Researcher: The target is a head decoration protein from Pseudomonadota: MTVNSVGQNAWVPGVQHDTFIPDQLLSGPLQVVSDTVTILTGSAATYKRGTVLGVITASGKYTLSVATATDGSQVPQAILADDVNATVADTLAGVYLMAEINQNRITFDPSWTLVTLKPALRPFGIFLRDSVQAPAS

The starting binder is a nanobody: QWQLVESGGGLVQAGGSLRLSCTASGFTISSYNSGWYRQTAGNEREWVAFINTEGNTFYADSVKGRFTISRDNAKNTVYLQMNSLKPEDTAVYYCATAERGPYPKVSWGQGTPVTVSS

The two are predicted to dock like this:
């Protein structure tokens, strides 16, 4: 049952907050490799966990991967591990460098489709999967 | 120009061993990170093992203790030693070199099939 933003809702009286849904970005048993990187500042540099990132050749900083770019970010190399707001300054953020990723929980530039993004990420060990699988021990 | 050629695949009984080779031409393999990946029909390619330029090795949980990745710089070759093979290891095995960062470079081999019979 979802609630609207008008304070108290008839469907869930007294509940103001959104329904909590567990994060399911990581999928499958693949060993996760992560790192901390610098996110390039920009007026649009507000990114959600699960955003597909590339690396700018000139600076080595990470930004949204744009398949049609020529600055190096056209090669997707990482998945953002936590929400980040870099609109004021370059900002440190965690990324996944190798992981199995739920393709339904990622955010990517419209220049990508899942069909084109999967093979581009695969050599880095980032596999987009259609659903969350039960963890294997 | 840049080429990776896998070899060493074949048919083996469960419990057996194989060593896969991935030989680079046109570049020096030790200057790049290398990995082995495998794929079964109708499924996505899965990571198996990884060796970085410093020689550190990493393994998927399903192969830890059974598979070993190594590199012979004199032969410009990365190996995957597969011991205690199981039917679920049946797949086409691919090697790839990749360099992350501002100058990424990715090369894939053509694959070598491995079949593990029960």
């Amino acid at each position: 049952m979802t609630v609207n933003s008008v304070g108290q809702n008839a469907w869930v009286p007294g509940v103001q907050h959104d329904t909590f849904i567990p994060d399911q970005l990581l999928s499958g048993p693949l060993q996760v490799v992560s790192d901390t990187v610098t996110i390039l500042t920009g007026s649009a540099a507000t990114y959600k966990r699960g955003t597909v990132l590339g690396v700018i050749t000139a600076s080595g900083k990470y930004t949204l991967s744009v398949a049609t770019a020529t600055d190096g970010s056209q090669v997707p190399q990482a998945i953002l591990a936590d929400d980040v707001n870099a609109t004021v300054a370059d900002t440190l953020a965690g990324v996944y460098l190798m992981a199995e990723i739920n393709q339904n929980r990622i955010t990517f530039d419209p220049s990508w489709t899942l069909v084109t993004l999967k093979p581009a990420l695969r050599p880095f060990g980032i596999f987009l999967r259609d659903s969350v699988q039960a963890p294997a021990s | 120009q840049w080429q990776l050629v896998e070899s060493g695949g074949g048919l083996v009984q469960a419990g057996g061993s194989l060593r896969l080779s991935c030989t680079a031409s046109g570049f020096t393999i030790s200057s790049y990170n290398s990995g082995w990946y495998r794929q079964t029909a109708g499924n996505e390619r899965e990571w198996v093992a990884f060796i970085n330029t410093e020689g550190n090795t990493f393994y998927a949980d399903s192969v830890k203790g059974r598979f070993t990745i190594s590199r012979d710089n004199a032969k410009n070759t990365v190996y995957l030693q597969m011991n205690s093979l199981k039917p679920e290891d049946t797949a086409v095995y691919y090697c790839a070199t990749a360099e992350r960062g501002p100058y990424p470079k990715v090369s894939w081999g053509q694959g070598t099939p491995v079949t593990v019979s029960s």

How does it sit on the target?

Modeller: The structures and outcomes here are all predictions, untested by experiment. Numbering is sequential along each chain, not by antibody convention.

CDR3 supplies most contacts. Its R100 lies against target L97 and F124 and hydrogen-bonds to their backbones. Binder residues 101 to 104 meet target V55, T57, G60, V75 and Q77, while binder A98, V106 and framework W108 cover helical target residues P123 and F124. CDR2's F50 touches target M98, framework W47 rests on target F127, and framework E44 forms a salt bridge with target K118.

Researcher: Can you tell me whether the binder mutation G101K damages the interface?

Modeller: Yes, predicted binding suffers. The glycine backbone hydrogen-bonds to target Q77, and with lysine no reliable pose emerges. The loop may have little room for a side chain here.

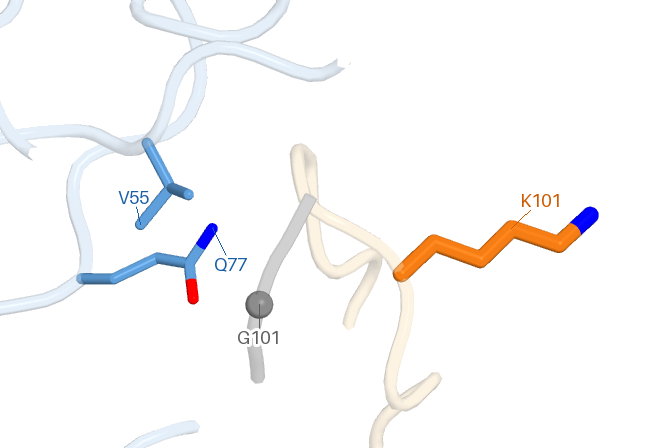
G101K overlaid on the parent's pose, with the old residue gray, the new one orange, and target V55 and Q77 blue. The close-ups each come from a single predicted structure, whose polar contacts are dashed; some don't hold up in repeat predictions, and the text doesn't count them.

Researcher: Judge E99D with P102A: does binding drop?

Modeller: Yes, it is predicted to drop sharply. Binder E99 only grazes target F124, whereas P102 nestles against target V55, T57 and G60. Losing proline's fit may matter, but the design cannot be placed confidently and neither mutation is isolated.

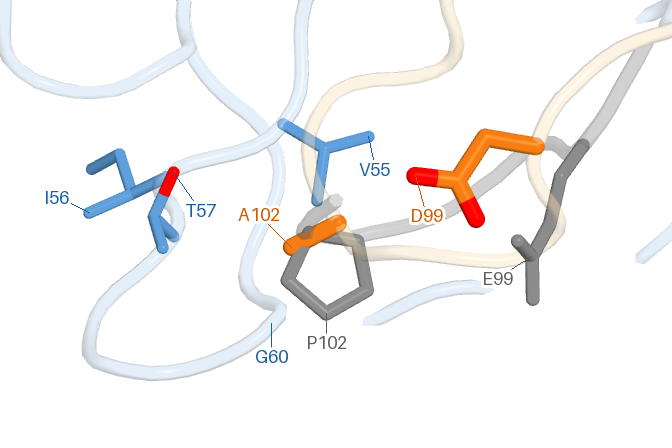
P102A and E99D on the parent's pose, near target V55, T57 and G60.

Researcher: Characterise the effect of R100G with G101R.

Modeller: Very unfavourable: modelled binding suffers badly, with no dependable pose. The pair removes the side chain lying on target L97 and F124 and adds bulk beside target Q77. Moving arginine one place along apparently cannot compensate.

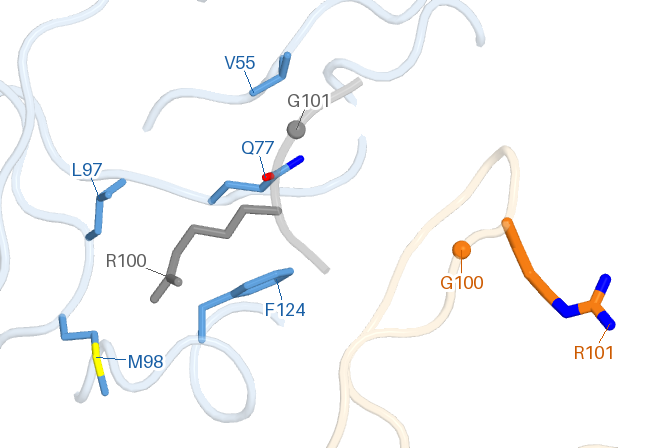
R100G and G101R on the parent's pose, with target Q77, L97 and F124.

Researcher: Say whether R100H with G101E hurts or helps.

Modeller: It hurts predicted binding greatly, and the pose is uncertain. Histidine may not reach the backbones of target L97 and F124 as arginine does, while glutamate may crowd glycine's place by target Q77.

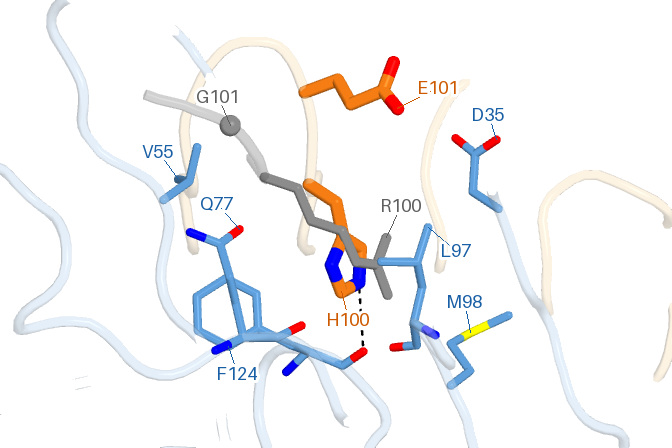
R100H and G101E beside target D35, Q77, L97 and F124.

Researcher: Does R100P alone damage the interface?

Modeller: Yes, binding is expected to suffer severely, and no convincing pose remains. Proline cannot donate arginine's hydrogen bonds to target L97 and F124, and its ring may also distort the loop.

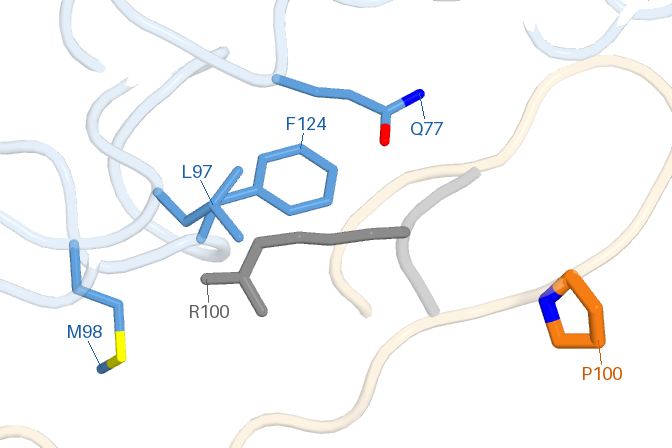
R100P on the parent's pose, near target L97, M98 and F124.

Researcher: Judge F58D with Y103N: does binding drop?

Modeller: No, predicted binding climbs, and this becomes the parent sequence. In CDR2, F58 only brushes target Q31, whereas D58 meets target L30, E100 and F127 and forms a salt bridge with target R129. That may offset the like charge of target E100. Binder N103 largely gives up tyrosine's contact with target T57, and binder N56 gains a hydrogen bond to target Q31. Neither mutation earns sole credit.

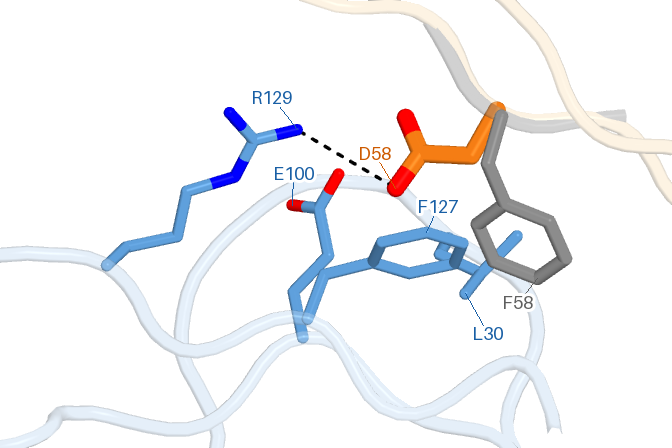
F58D, with the old binder overlaid on the new pose, among target L30, E100, F127 and R129.

Researcher: Characterise N33L combined with the reversion D58F.

Modeller: Favourable: computed binding improves. In CDR1, N33 scarcely reaches target P123 and F124, while leucine settles against target M98 and F124, plausibly a better match for these nonpolar residues. Binder F58 gives up the salt bridge but contacts target L30, Q31 and M98. Framework Y37 and R45 also gain hydrogen bonds to target R122. The mutations' shares are unresolved, and the parent sequence now carries N33L and Y103N.

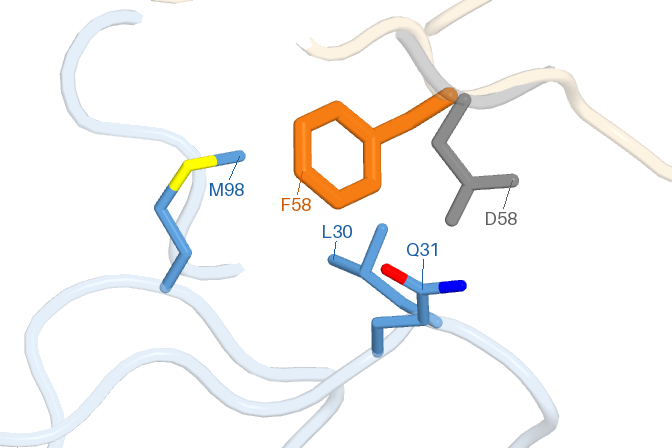
D58F, with the old binder overlaid on the new pose, beside target L30, Q31 and M98.

Researcher: Does L33N with P102Y hurt or help?

Modeller: It hurts heavily in the prediction, leaving no trustworthy pose. The leucine touching target M98 and F124 is gone, and tyrosine may fit poorly into proline's place by target V55.

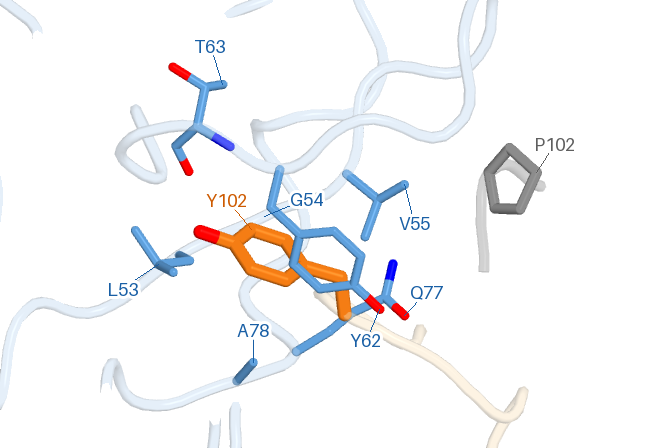
P102Y on the parent's pose, near target V55, Y62 and Q77.

Researcher: Would F58L with P102R damage the interface?

Modeller: No, predicted binding holds, and the parent sequence stays. Binder L58 keeps target Q31 and M98, exchanging target L30 for A99 and F127. Binder R102 loses target V55 but keeps the backbone bond to target T57 and adds hydrogen bonds to the backbones of target T57 and A58. Gains and losses may cancel.

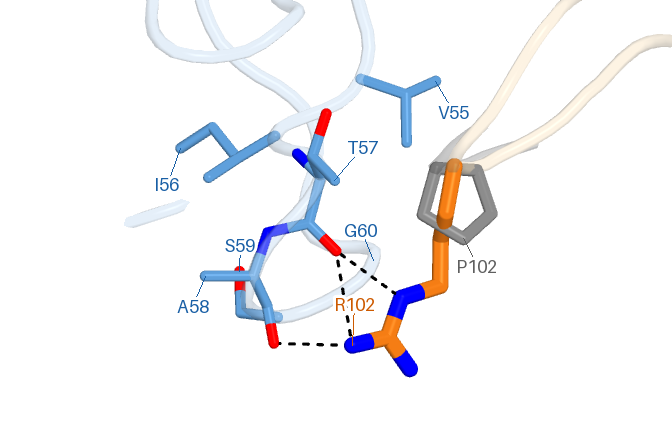
P102R beside target T57, A58, S59 and G60.

Researcher: Judge G101R alone: does binding drop?

Modeller: Yes, modelled binding drops steeply. Arginine gains a salt bridge to target D35 and a hydrogen bond to target Y62, but the backbone bond to target Q77 disappears and binder P102 leaves target V55. The new polar contacts seem to come at the expense of loop fit.

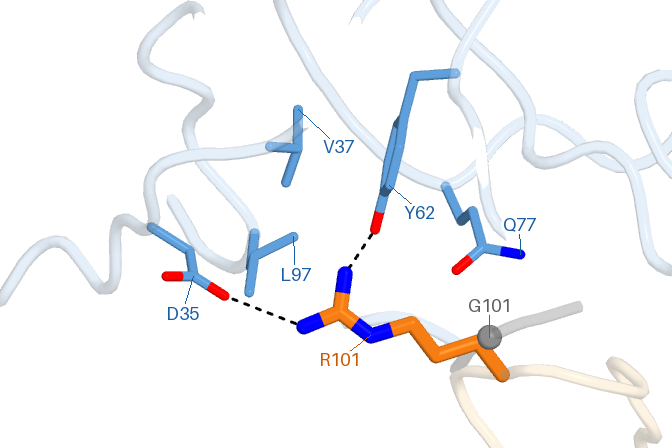
G101R with target D35, Y62 and Q77.

Researcher: Characterise the effect of G101S.

Modeller: Strongly unfavourable for predicted binding. Serine keeps the bond to target Q77 and touches target V55, which binder P102 again loses. These modest changes hardly explain so large a fall. Perhaps the loop needs a backbone shape that glycine adopts most easily.

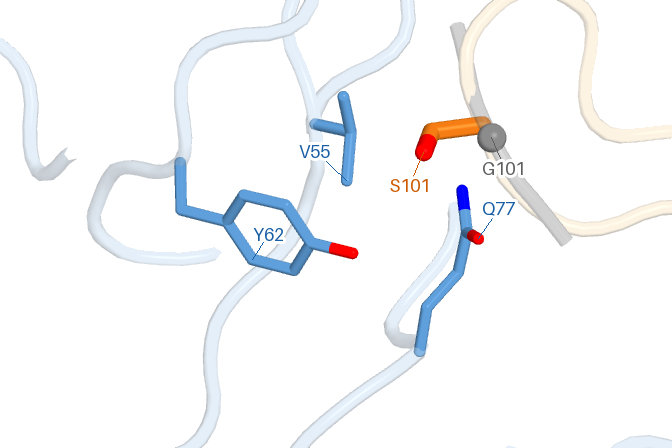
G101S with target V55, Y62 and Q77.

Researcher: Say whether E99R hurts or helps.

Modeller: It helps predicted binding and joins the parent sequence. Glutamate and arginine both merely skim target F124, so direct contacts do not explain the gain. Binder W47 acquires a hydrogen bond to target E100, suggesting an indirect effect.

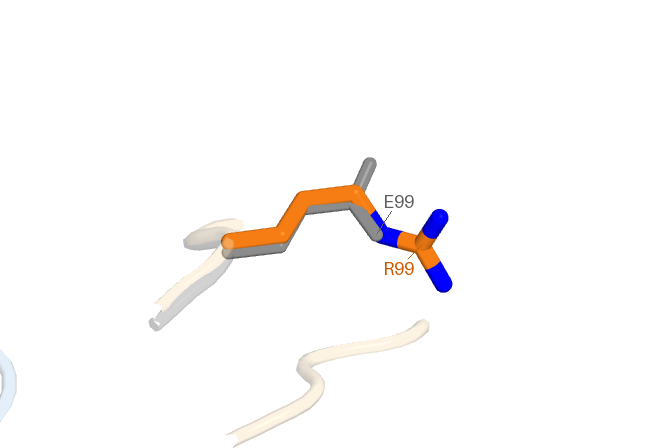
E99R, with no target residue near enough to draw.

Researcher: Can you tell me whether F58A with R100I damages the interface?

Modeller: Yes, computed binding suffers greatly. Binder F58 spans target L30, Q31 and V33, of which alanine keeps only L30. Binder I100 still touches target L97 and F124 but makes no hydrogen bonds to their backbones. Either loss could matter, and a new salt bridge from binder D61 to target R129 does not compensate.

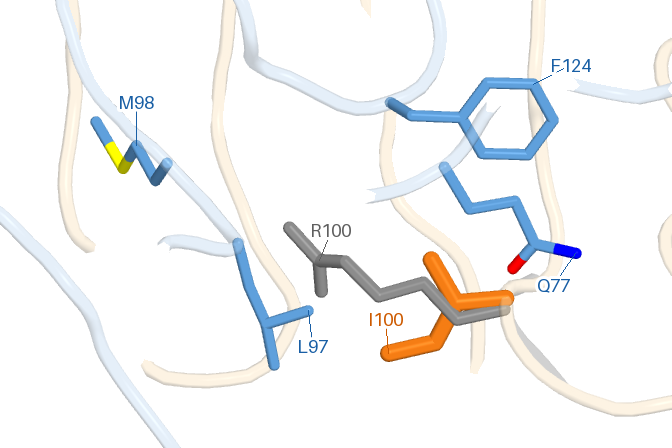
R100I beside target L97, M98 and F124.

Researcher: Judge L33M with R100W: does binding drop?

Modeller: Yes, it is predicted to fall a long way. Binder M33 keeps target F124 but loses target M98. Tryptophan covers target V33, L97 and F124 and bonds to the L97 backbone, but no longer to that of F124. Framework contacts with target E100, R122 and F127 also thin out, so the bulky ring may shift the binder.

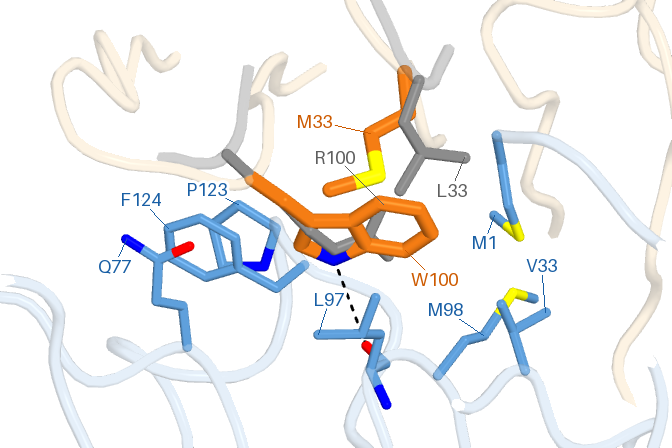
R100W and L33M among target V33, L97, M98 and F124.

Researcher: Characterise F58D with A98P.

Modeller: Very unfavourable: expected binding declines sharply, with no reliable pose. In the parent, binder F58 lies on target L30, Q31 and V33, and binder A98 tucks against target P123 and F124. Since F58D also appears in an improved design, proline's backbone restriction is the likelier culprit, though the backgrounds differ.

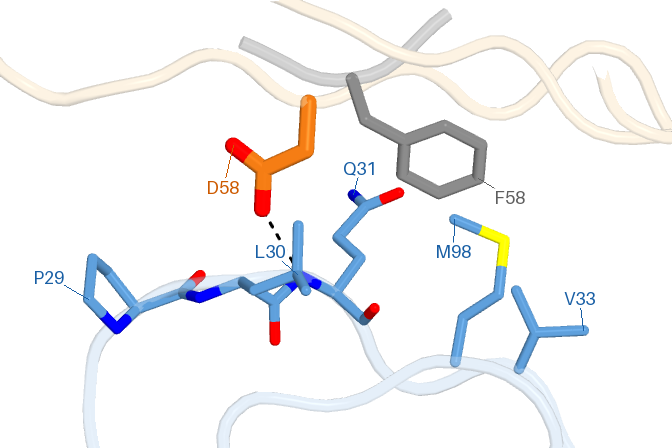
F58D near target L30, Q31 and V33.

Researcher: Does R100F with P102Y hurt or help?

Modeller: It hurts predicted binding severely, and the design cannot be placed with confidence. Phenylalanine cannot reproduce arginine's hydrogen bonds to the backbones of target L97 and F124, and tyrosine may not match proline's fit against target V55, T57 and G60. Either mutation, or both, could be responsible.

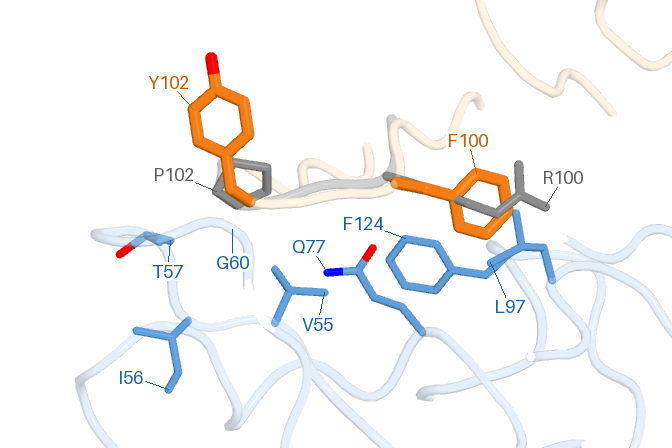
P102Y and R100F among target V55, T57, G60, L97 and F124.

Researcher: Would V106L damage the interface?

Modeller: Yes, modelled binding suffers. Both side chains contact target P123 and F124, and binder E44 even gains a salt bridge to target R122, so the contacts leave the decline unexplained. The shorter valine may simply fit this helix better.

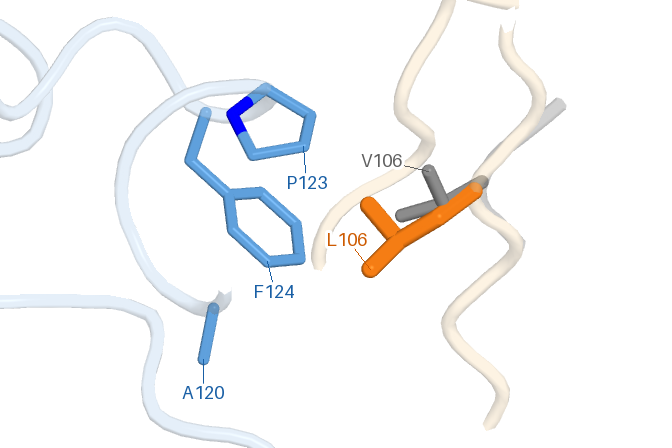
V106L beside target A120, P123 and F124.

Researcher: Judge F50Y with P102S: does binding drop?

Modeller: Yes, predicted binding drops. Tyrosine adds hydrogen bonds to the backbones of target P123 and F124 but loses target F127. Serine holds target T57 while losing target V55 and G60. Binder L33 also leaves target M98, and binder W47 loses its bond to target E100. These losses may outweigh the new bonds, though neither mutation can be blamed alone.

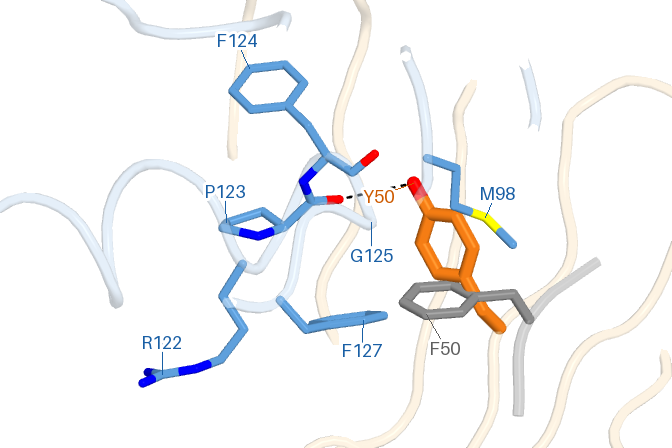
F50Y among target M98, P123, F124, G125 and F127.

Researcher: Which design is best overall?

Modeller: The one carrying N33L, E99R and Y103N, predicted to bind far better than the start and with a confidently modelled interface: QWQLVESGGGLVQAGGSLRLSCTASGFTISSYLSGWYRQTAGNEREWVAFINTEGNTFYADSVKGRFTISRDNAKNTVYLQMNSLKPEDTAVYYCATARRGPNPKVSWGQGTPVTVSS

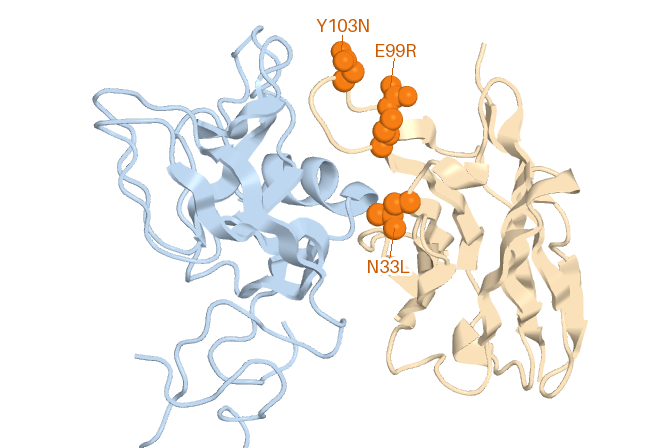
The whole final complex, with the target pale blue, the binder pale orange, and the N33L, E99R and Y103N side chains as orange spheres.

Researcher: What does this target want from a binder?

Modeller: The predictions favour nonpolar cover for target M98, P123, F124 and F127, supplied by binder L33, W47, F50, A98, V106 and W108, with F58 beside target L30. Around that patch, framework Y37, E44, R45 and W47 make polar contacts with target E100, K118 and R122.

In CDR3, they favour arginine at 100, which both lies against target L97 and F124 and bonds to their backbones, followed by glycine at 101. Proline suits 102, although arginine is tolerated alongside F58L. Arginine is preferred to glutamate at 99 despite little direct contact, and N103 is carried along without evidence of its own benefit.

They argue against replacing binder R100, adding even a small side chain at 101, or enlarging V106 to leucine. Proline at 98 and alanine, serine or tyrosine at 102 also look risky, though they appear only in paired mutations. An extra salt bridge or hydrogen bond is not expected to pay if it disturbs the fit of this loop.